Client: The target is a bacterial GNAT family N-acetyltransferase: HHIIVNEIDEKIISSCVCVIIPNLTRNARSYAFIENVVTHADYRGMGYASECLNFAGEIAKKENCYKMMLLTGSKDESTLNFYKNAGYNCADKTAFIQWIK

The starting antibody Fv, with heavy (HC) and light (LC) chains each numbered sequentially, is: VH: QVQLKESGPGILQPSQTLSLTCSFSGFSNSKDFGVISWIRQPSGKGLEWLAHILSPGSKYYNPSLKSRLKISKDTSNNQVFLKITSVDTADTATYYCVQMPRDYWGQGTSVTVSS VL: DIVLTQSPGSLAVSLGQRATISCRASESLSEDGDNYLHWYQQKPGQPPKLLIYRASKRASGIPDRFSGSGSRTDFTLTINPVEADDVATYYCQQRLNLPLTFGAGTKLEIK

Predicted starting complex, target first:
Amino acid sequence: HHIIVNEIDEKIISSCVCVIIPNLTRNARSYAFIENVVTHADYRGMGYASECLNFAGEIAKKENCYKMMLLTGSKDESTLNFYKNAGYNCADKTAFIQWIK
Amino acid sequence: QVQLKESGPGILQPSQTLSLTCSFSGFSNSKDFGVISWIRQPSGKGLEWLAHILSPGSKYYNPSLKSRLKISKDTSNNQVFLKITSVDTADTATYYCVQMPRDYWGQGTSVTVSS
Amino acid sequence: DIVLTQSPGSLAVSLGQRATISCRASESLSEDGDNYLHWYQQKPGQPPKLLIYRASKRASGIPDRFSGSGSRTDFTLTINPVEADDVATYYCQQRLNLPLTFGAGTKLEIK
């Protein structure tokens, strides 16, 4: 797992987590799962979340991953468009969640 | 204190390349300026965002002008540059460099493209 | 591109009265409880000056007679009471998505 941050004046202003997940078969390439994409509100709209995703992409390439994937809890059109513009599609898979108490 | 100052050619002819420089100072760490943007304003008109560059080096452009814009930086000299190719009279404006999100604005530099 | 429509284009207000300026966005500017709409004041011959960030928060040094409100697509800048020093053009700007975009401006005059 990799924690990716952008700092300005020793403050973390954007971050994400890149988790490398091995496949169940010996010959399958790993894949990357992106978590906790966050940007400080003052720095929103400037490309910092894209920077974190781009750096996660570099990590995934170095780890020989065949895909990157993520889930978002946001239903906001702006958030969905952000990920679509970053090259993620939301049509190829369906996500299901079960909350555990 | 943070200060930004734009410099440019003042007057150009159509088809030339406009080269603008933003010189900045007053940051405690000049490598962590955050975001420096170029915004222009034709006389008596509104504001148009052109491009910005992040401290790490990523560049973002207004799609309406993207093929004509080039932004770059030289952090060792505390400068950010914007080039606009193939100018015409519609590019006549005051050009500002802006540090975001704290919003420090330069005073602007006037550029006239005369026919 | 997110289009911002300001109204009115200009207004004249007596000293001591309230001025109200509207900005409407073509898409919601709301995300995670914040609204990414900023307000600027620009006096002739000067660069814009930030007044309000994220819809309702005053920038440093801005007097409390300037206030912002609204959410999602509809936003308001209120100046109350209007003073002579407030003669300027006011712009809204969105900082939710690139390209960053501005409203066309509202010119405030004293009548």
């Amino acid at each position: 797992h990799h924690i990716i941050v952008n700092e300005i004046d020793e403050k973390i202003i954007s971050s994400c987590v890149c988790v490398i997940i091995p496949n169940l078969t010996r010959n399958a390439r790993s894949y990357a799962f992106i978590e906790n994409v966050v940007t400080h509100a003052d720095y929103r709209g400037m490309g910092y979340a894209s920077e974190c995703l781009n750096f996660a992409g570099e990590i995934a390439k170095k780890e020989n991953c065949y895909k990157m994937m993520l889930l978002t809890g946001s239903k906001d059109e702006s958030t969905l468009n952000f990920y679509k513009n970053a090259g993620y599609n939301c049509a190829d898979k369906t996500a299901f969640i079960q909350w555990i108490k | 204190q943070v200060q930004l100052k734009e410099s440019g050619p003042g007057i150009l002819q159509p088809s030339q390349t406009l080269s603008l420089t933003c010189s900045f100072s007053g940051f405690s760490n000049s490598k962590d300026f955050g975001v420096i943007s170029w915004i222009r304003q034709p006389s008596g008109k509104g504001l148009e965002w052109l491009a910005h560059i992040l401290s790490p080096g990523s560049k973002y452009y207004n799609p309406s002008l993207k093929s004509r814009l080039k932004i770059s930086k030289d952090t060792s000299n505390n400068q950010v540059f914007l080039k606009i190719t193939s100018v015409d009279t519609a590019d006549t404006a005051t050009y500002y460099c802006v540090q975001m999100p704290r919003d420090y604005w330069g005073q602007g530099t006037s550029v006239t493209v005369s026919s | 591109d997110i289009v911002l429509t300001q109204s009115p284009g200009s207004l004249a207000v007596s000293l001591g009265q309230r001025a109200t300026i509207s900005c409407r966005a073509s898409e919601s500017l709301s995300e995670d409880g914040d609204n990414y709409l900023h307000w600027y004041q620009q006096k002739p011959g000067q660069p814009p000056k930030l007044l309000i960030y994220r819809a309702s928060k005053r920038a440093s040094g801005i007097p409390d007679r300037f206030s912002g409100s609204g959410s999602r697509t509809d936003f308001t800048l209120t100046i109350n009471p209007v003073e002579a020093d407030d003669v300027a053009t006011y712009y809204c700007q969105q900082r939710l998505n690139l390209p960053l975009t501005f409203g066309a401006g509202t010119k405030l005059e004293i009548k």

Consultant: All structures and outcomes here are computed predictions, not measurements.

Client: What do HC P56I and LC R54W do as a first step?

Consultant: The pair is disfavored by the calculation and dropped. Neither the start nor this CDR-H2 and CDR-L2 variant docks reliably, so contacts cannot explain why.

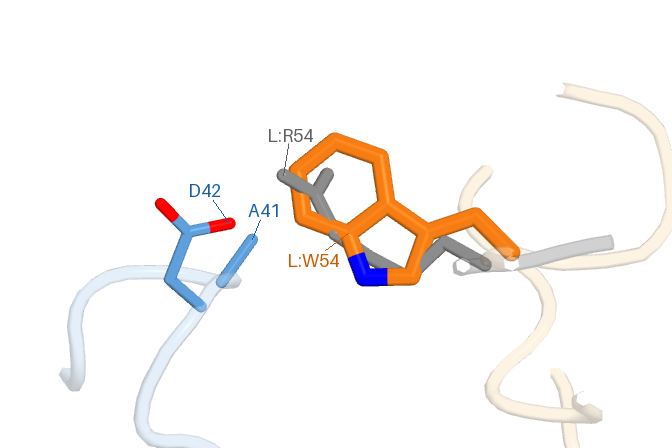
LC R54W near target A41 and D42, with the old side chain gray, the new one orange and target residues blue. In every panel, a dashed line is a polar contact in that particular model; some don't hold up in repeat predictions, and the text doesn't count them.

Client: And HC L54Y, in CDR-H2?

Consultant: It is expected to reduce affinity, so leucine stays. There is still no trustworthy pose to interpret.

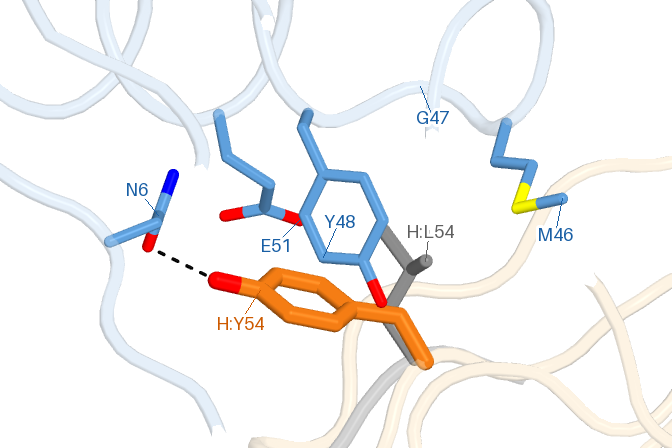
HC L54Y near target M46, Y48 and E51.

Client: What about HC P56F?

Consultant: It is computed to be about neutral, with the placement still uncertain. The starting design remains the current lead.

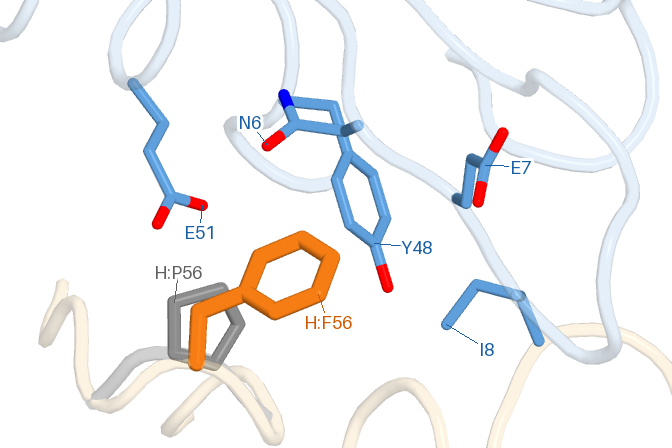
HC P56F near target I8, Y48 and E51.

Client: How about HC Y60F with LC E31D?

Consultant: This design is more likely to bind, by the model, and becomes the current lead. A defined pose emerges: HC F60 in CDR-H2, lacking tyrosine's hydroxyl, rests against target G47 and S50, while the shorter LC D31 in CDR-L1 forms a salt bridge with target R44. Either mutation could be responsible.

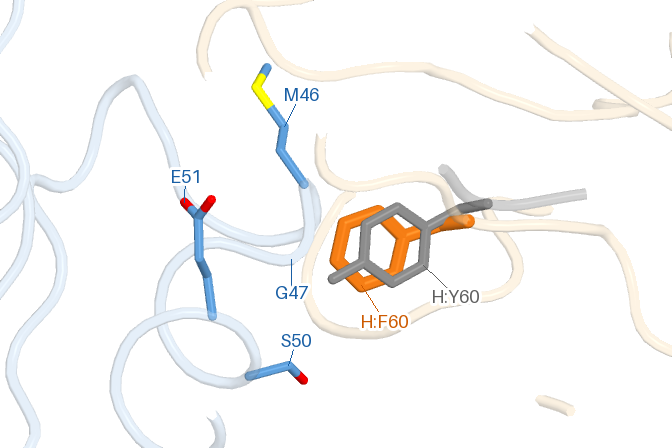
HC Y60F near target G47 and S50.

Client: In the CDR3 loops, what about HC P101Y, LC L96E and LC N97T?

Consultant: They are predicted to destabilize the complex and are discarded. HC P101 sits against target D42, Y43 and M46, the LC L96 backbone hydrogen-bonds to target R44, and LC N97 bonds to the target S78 backbone. With all three replaced, the pose becomes unreliable, leaving the culprit unclear.

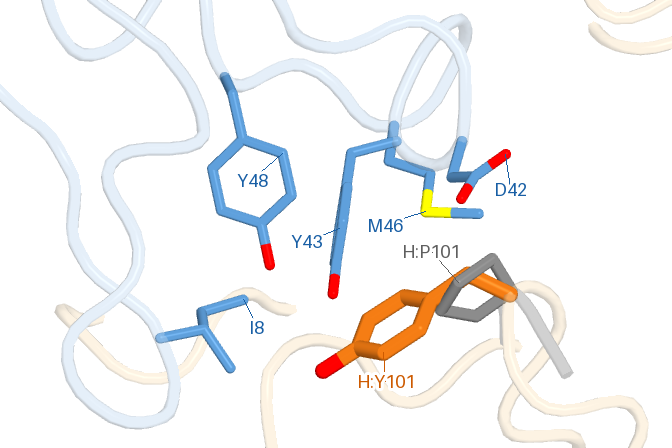
HC P101Y near target D42, Y43 and M46.

Client: What happens with LC D34N and L96K?

Consultant: This step is expected to enhance affinity, and both carry forward. LC 34 only grazes target A41 either way. LC K96 keeps the backbone bond to target R44 and adds a salt bridge to target D76, while LC I2 and E27 gain contact with target S78. Both mutations make the binder less negative, which may suit the nearby acids.

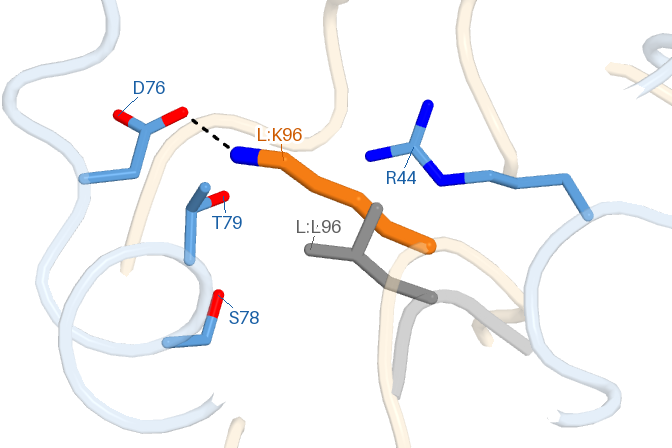
LC L96K near target R44 and D76.

Client: And HC V35L with LC D31R?

Consultant: The combination is computed to be unfavorable, so the current lead stands. In CDR-H1, HC L35 keeps valine's contact with target M46 but loses Y48. LC R31 gives up the salt bridge to target R44 for a hydrogen bond to target S78. Repulsion between the arginines plausibly contributes.

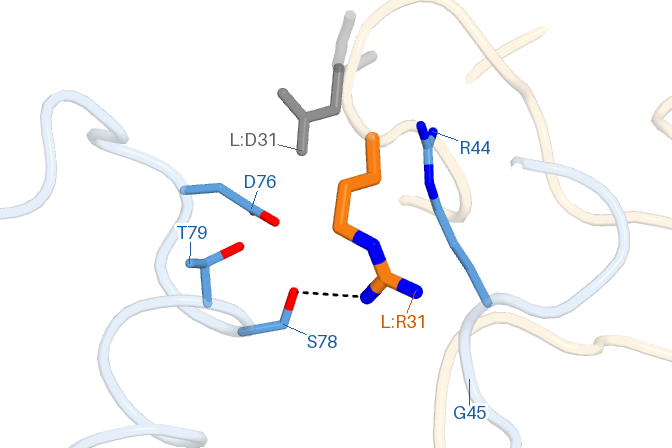
LC D31R near target R44 and S78.

Client: What does HC P56S do alone?

Consultant: It is predicted to stabilize the complex and joins the current lead. Proline merely lies against target E51, whereas serine hydrogen-bonds to it. A small donor probably suits that carboxylate better than a ring with no hydrogen to donate.

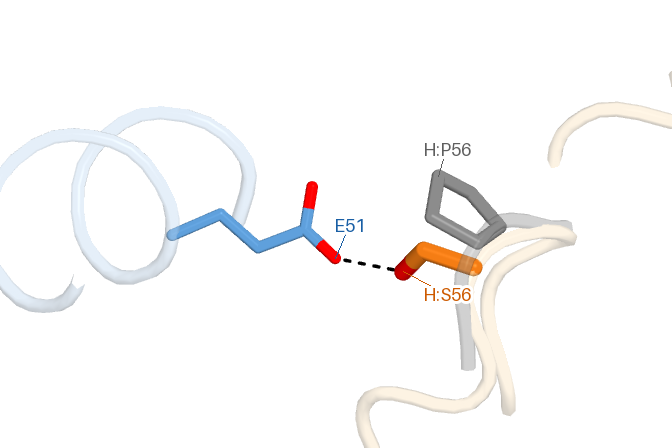
HC P56S beside target E51.

Client: How do HC S58K and LC D31W fare?

Consultant: That variant is less likely to bind, by the model, and is set aside. HC K58 still touches target E51 but loses serine's hydrogen bond, forming no salt bridge despite its charge. LC W31 touches target R44 without aspartate's charge pairing. Bulk seems a poor substitute for these polar links.

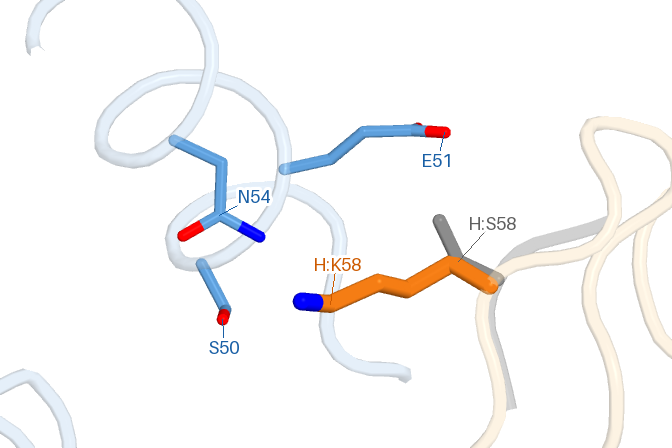
HC S58K near target S50, E51 and N54.

Client: What about HC S56P with LC N34Y?

Consultant: This step is strongly disfavored by the calculation, and neither mutation is kept. Restoring proline removes a hydrogen bond to target E51, while LC Y34 makes fuller contact with target A41. HC L54 also loses target E51, and LC L100 loses target G45. The result fits serine's earlier benefit, though tyrosine may share the blame.

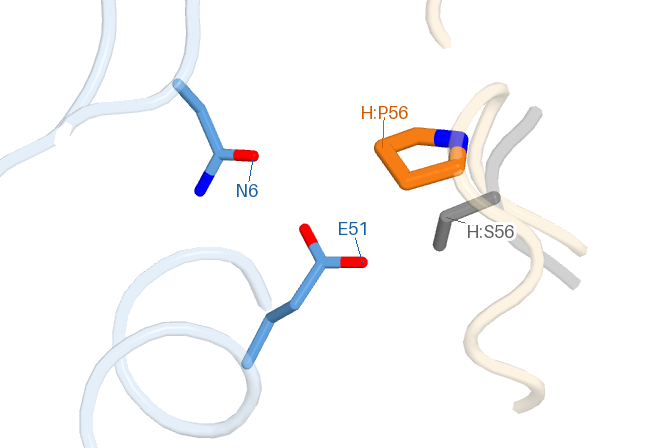
HC S56P near target N6 and E51.

Client: And HC L54I with LC R54N?

Consultant: Predicted affinity is essentially unchanged, so the current lead stays. HC I54 retains target Y48 and E51 and adds G47. LC N54 replaces arginine's contact with target A41 and salt bridge to D42 with a hydrogen bond to D42. Both swaps may be tolerated, or their effects may cancel.

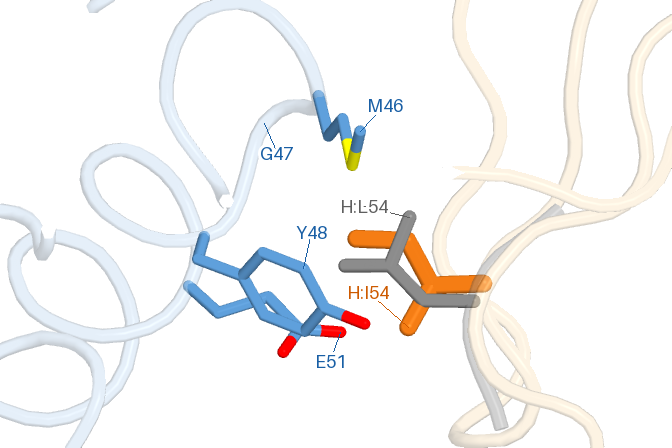
HC L54I near target G47, Y48 and E51.

Client: What comes of HC L54N with LC L98F?

Consultant: Together they are expected to reduce affinity and are dropped. HC N54 hydrogen-bonds to target E51 but gives up leucine's packing against Y48. LC F98 spreads from target G45 onto M46 and G47. Lost hydrophobic contact or crowding by the ring could outweigh those gains.

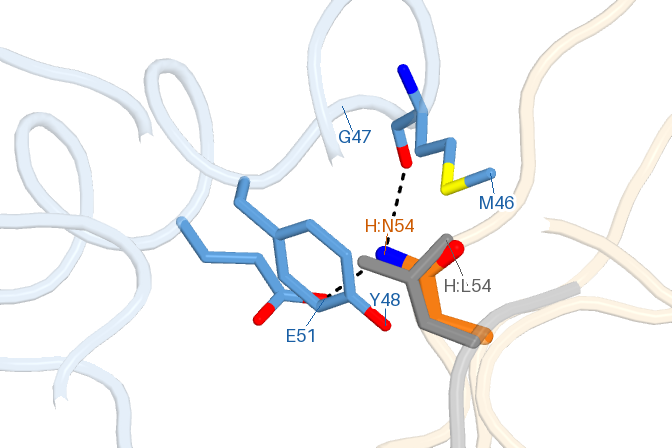
HC L54N near target Y48 and E51.

Client: How about LC Y36N and K96S?

Consultant: The calculation has no real preference, so neither is adopted. LC N36 loses tyrosine's contacts with target A41 and R44. LC S96 loses the links to target R44 and D76, only brushing G45 and S78. New hydrogen bonds may compensate: HC D32, LC E27 and LC S28 reach target D9, N81 and E77, respectively.

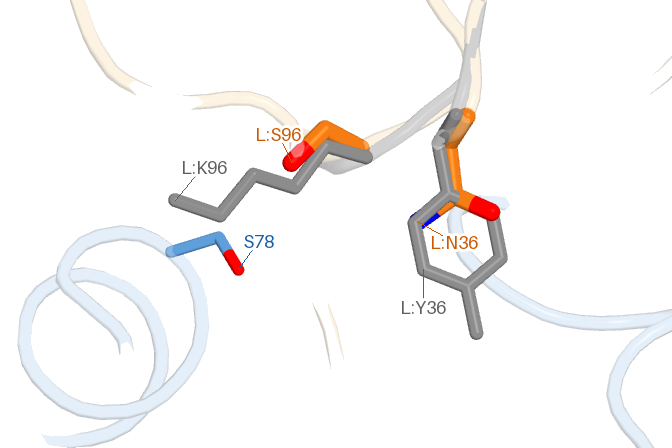
LC K96S and Y36N near target S78, with the old binder laid onto the new pose.

Client: What about HC V35T, HC M100L and LC L37V?

Consultant: The trio is favored by the calculation and enters the current lead. HC T35, similar to valine in shape, keeps its contact with target M46 and now hydrogen-bonds to Y48. HC L100 in CDR-H3 meets target M46 as methionine does, and LC 37 has no persistent target contact either way. The HC H52 hydrogen bond shifts from the target backbone at M46 to G45. Threonine's hydroxyl is a plausible contributor, but its effect is not isolated.

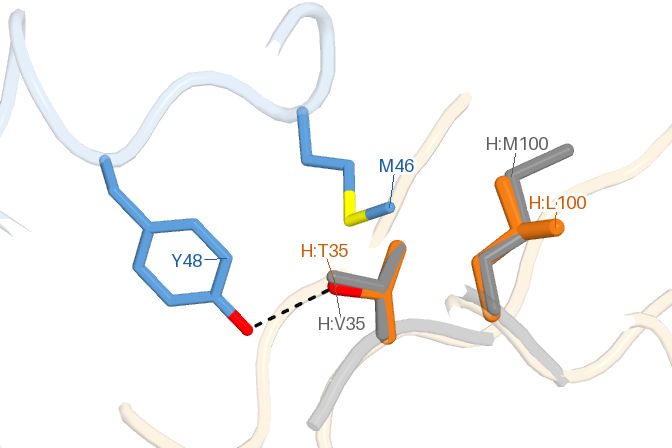
HC V35T and M100L near target M46 and Y48.

Client: And HC F60T, LC D31H and LC L98S?

Consultant: These are predicted to destabilize the complex and are not kept. HC T60 only skims target G47 and S50, LC H31 touches target R44 without the salt bridge, and LC S98 lets go of target G45. HC S58 also loses its hydrogen bond to target E51. Any of these losses could matter.

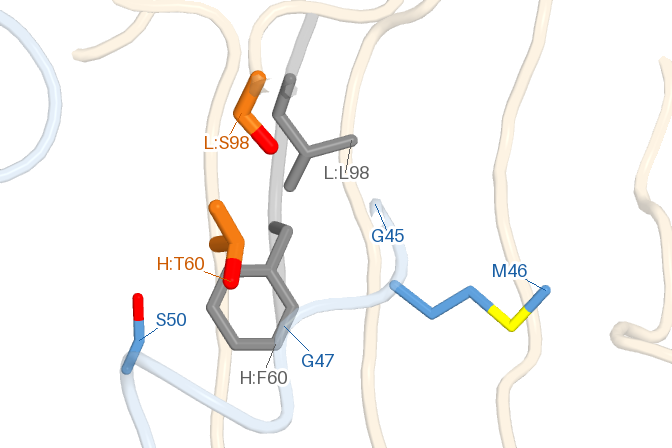
HC F60T and LC L98S near target G45, G47 and S50.

Client: Which design comes out best overall?

Consultant: The one carrying HC V35T, P56S, Y60F and M100L with LC E31D, D34N, L37V and L96K. By the model, it is far more likely to bind than the start, with moderate confidence in its interface.

Its sequence is: VH: QVQLKESGPGILQPSQTLSLTCSFSGFSNSKDFGTISWIRQPSGKGLEWLAHILSSGSKFYNPSLKSRLKISKDTSNNQVFLKITSVDTADTATYYCVQLPRDYWGQGTSVTVSS VL: DIVLTQSPGSLAVSLGQRATISCRASESLSDDGNNYVHWYQQKPGQPPKLLIYRASKRASGIPDRFSGSGSRTDFTLTINPVEADDVATYYCQQRKNLPLTFGAGTKLEIK

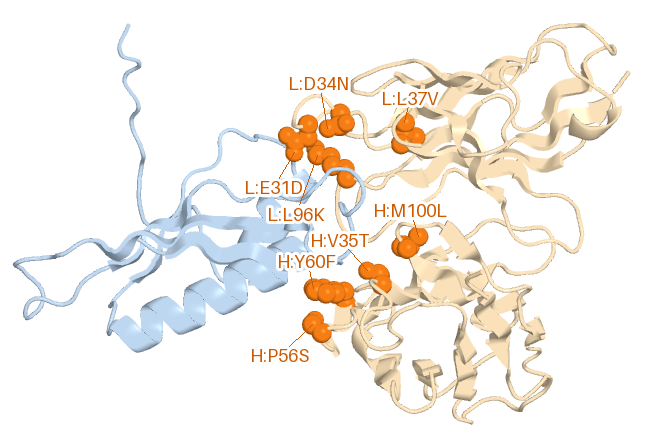
The final complex, with the target pale blue, the binder pale orange and side chains that differ from the start as orange spheres.

Client: So what does this target want from a binder?

Consultant: The predictions favor nonpolar cover over the target stretch from Y43 to S50, supplied by HC L54, F60, L100 and P101 and by LC L98. They also favor small hydroxyl side chains: HC S56 and S58 for target E51, and HC T35 for target Y48. Only the benefit of HC S56 is shown in isolation.

An aspartate at LC 31 appears to suit target R44. LC K96 and R54 pair with target D76 and D42, though those bridges seem replaceable.

The predictions argue against proline at HC 56. More tentatively, since the mutations come in groups, they discourage removing the LC 31 acid, trading the nonpolar cover for small polar residues, or adding bulk at HC 35, 58 or 101.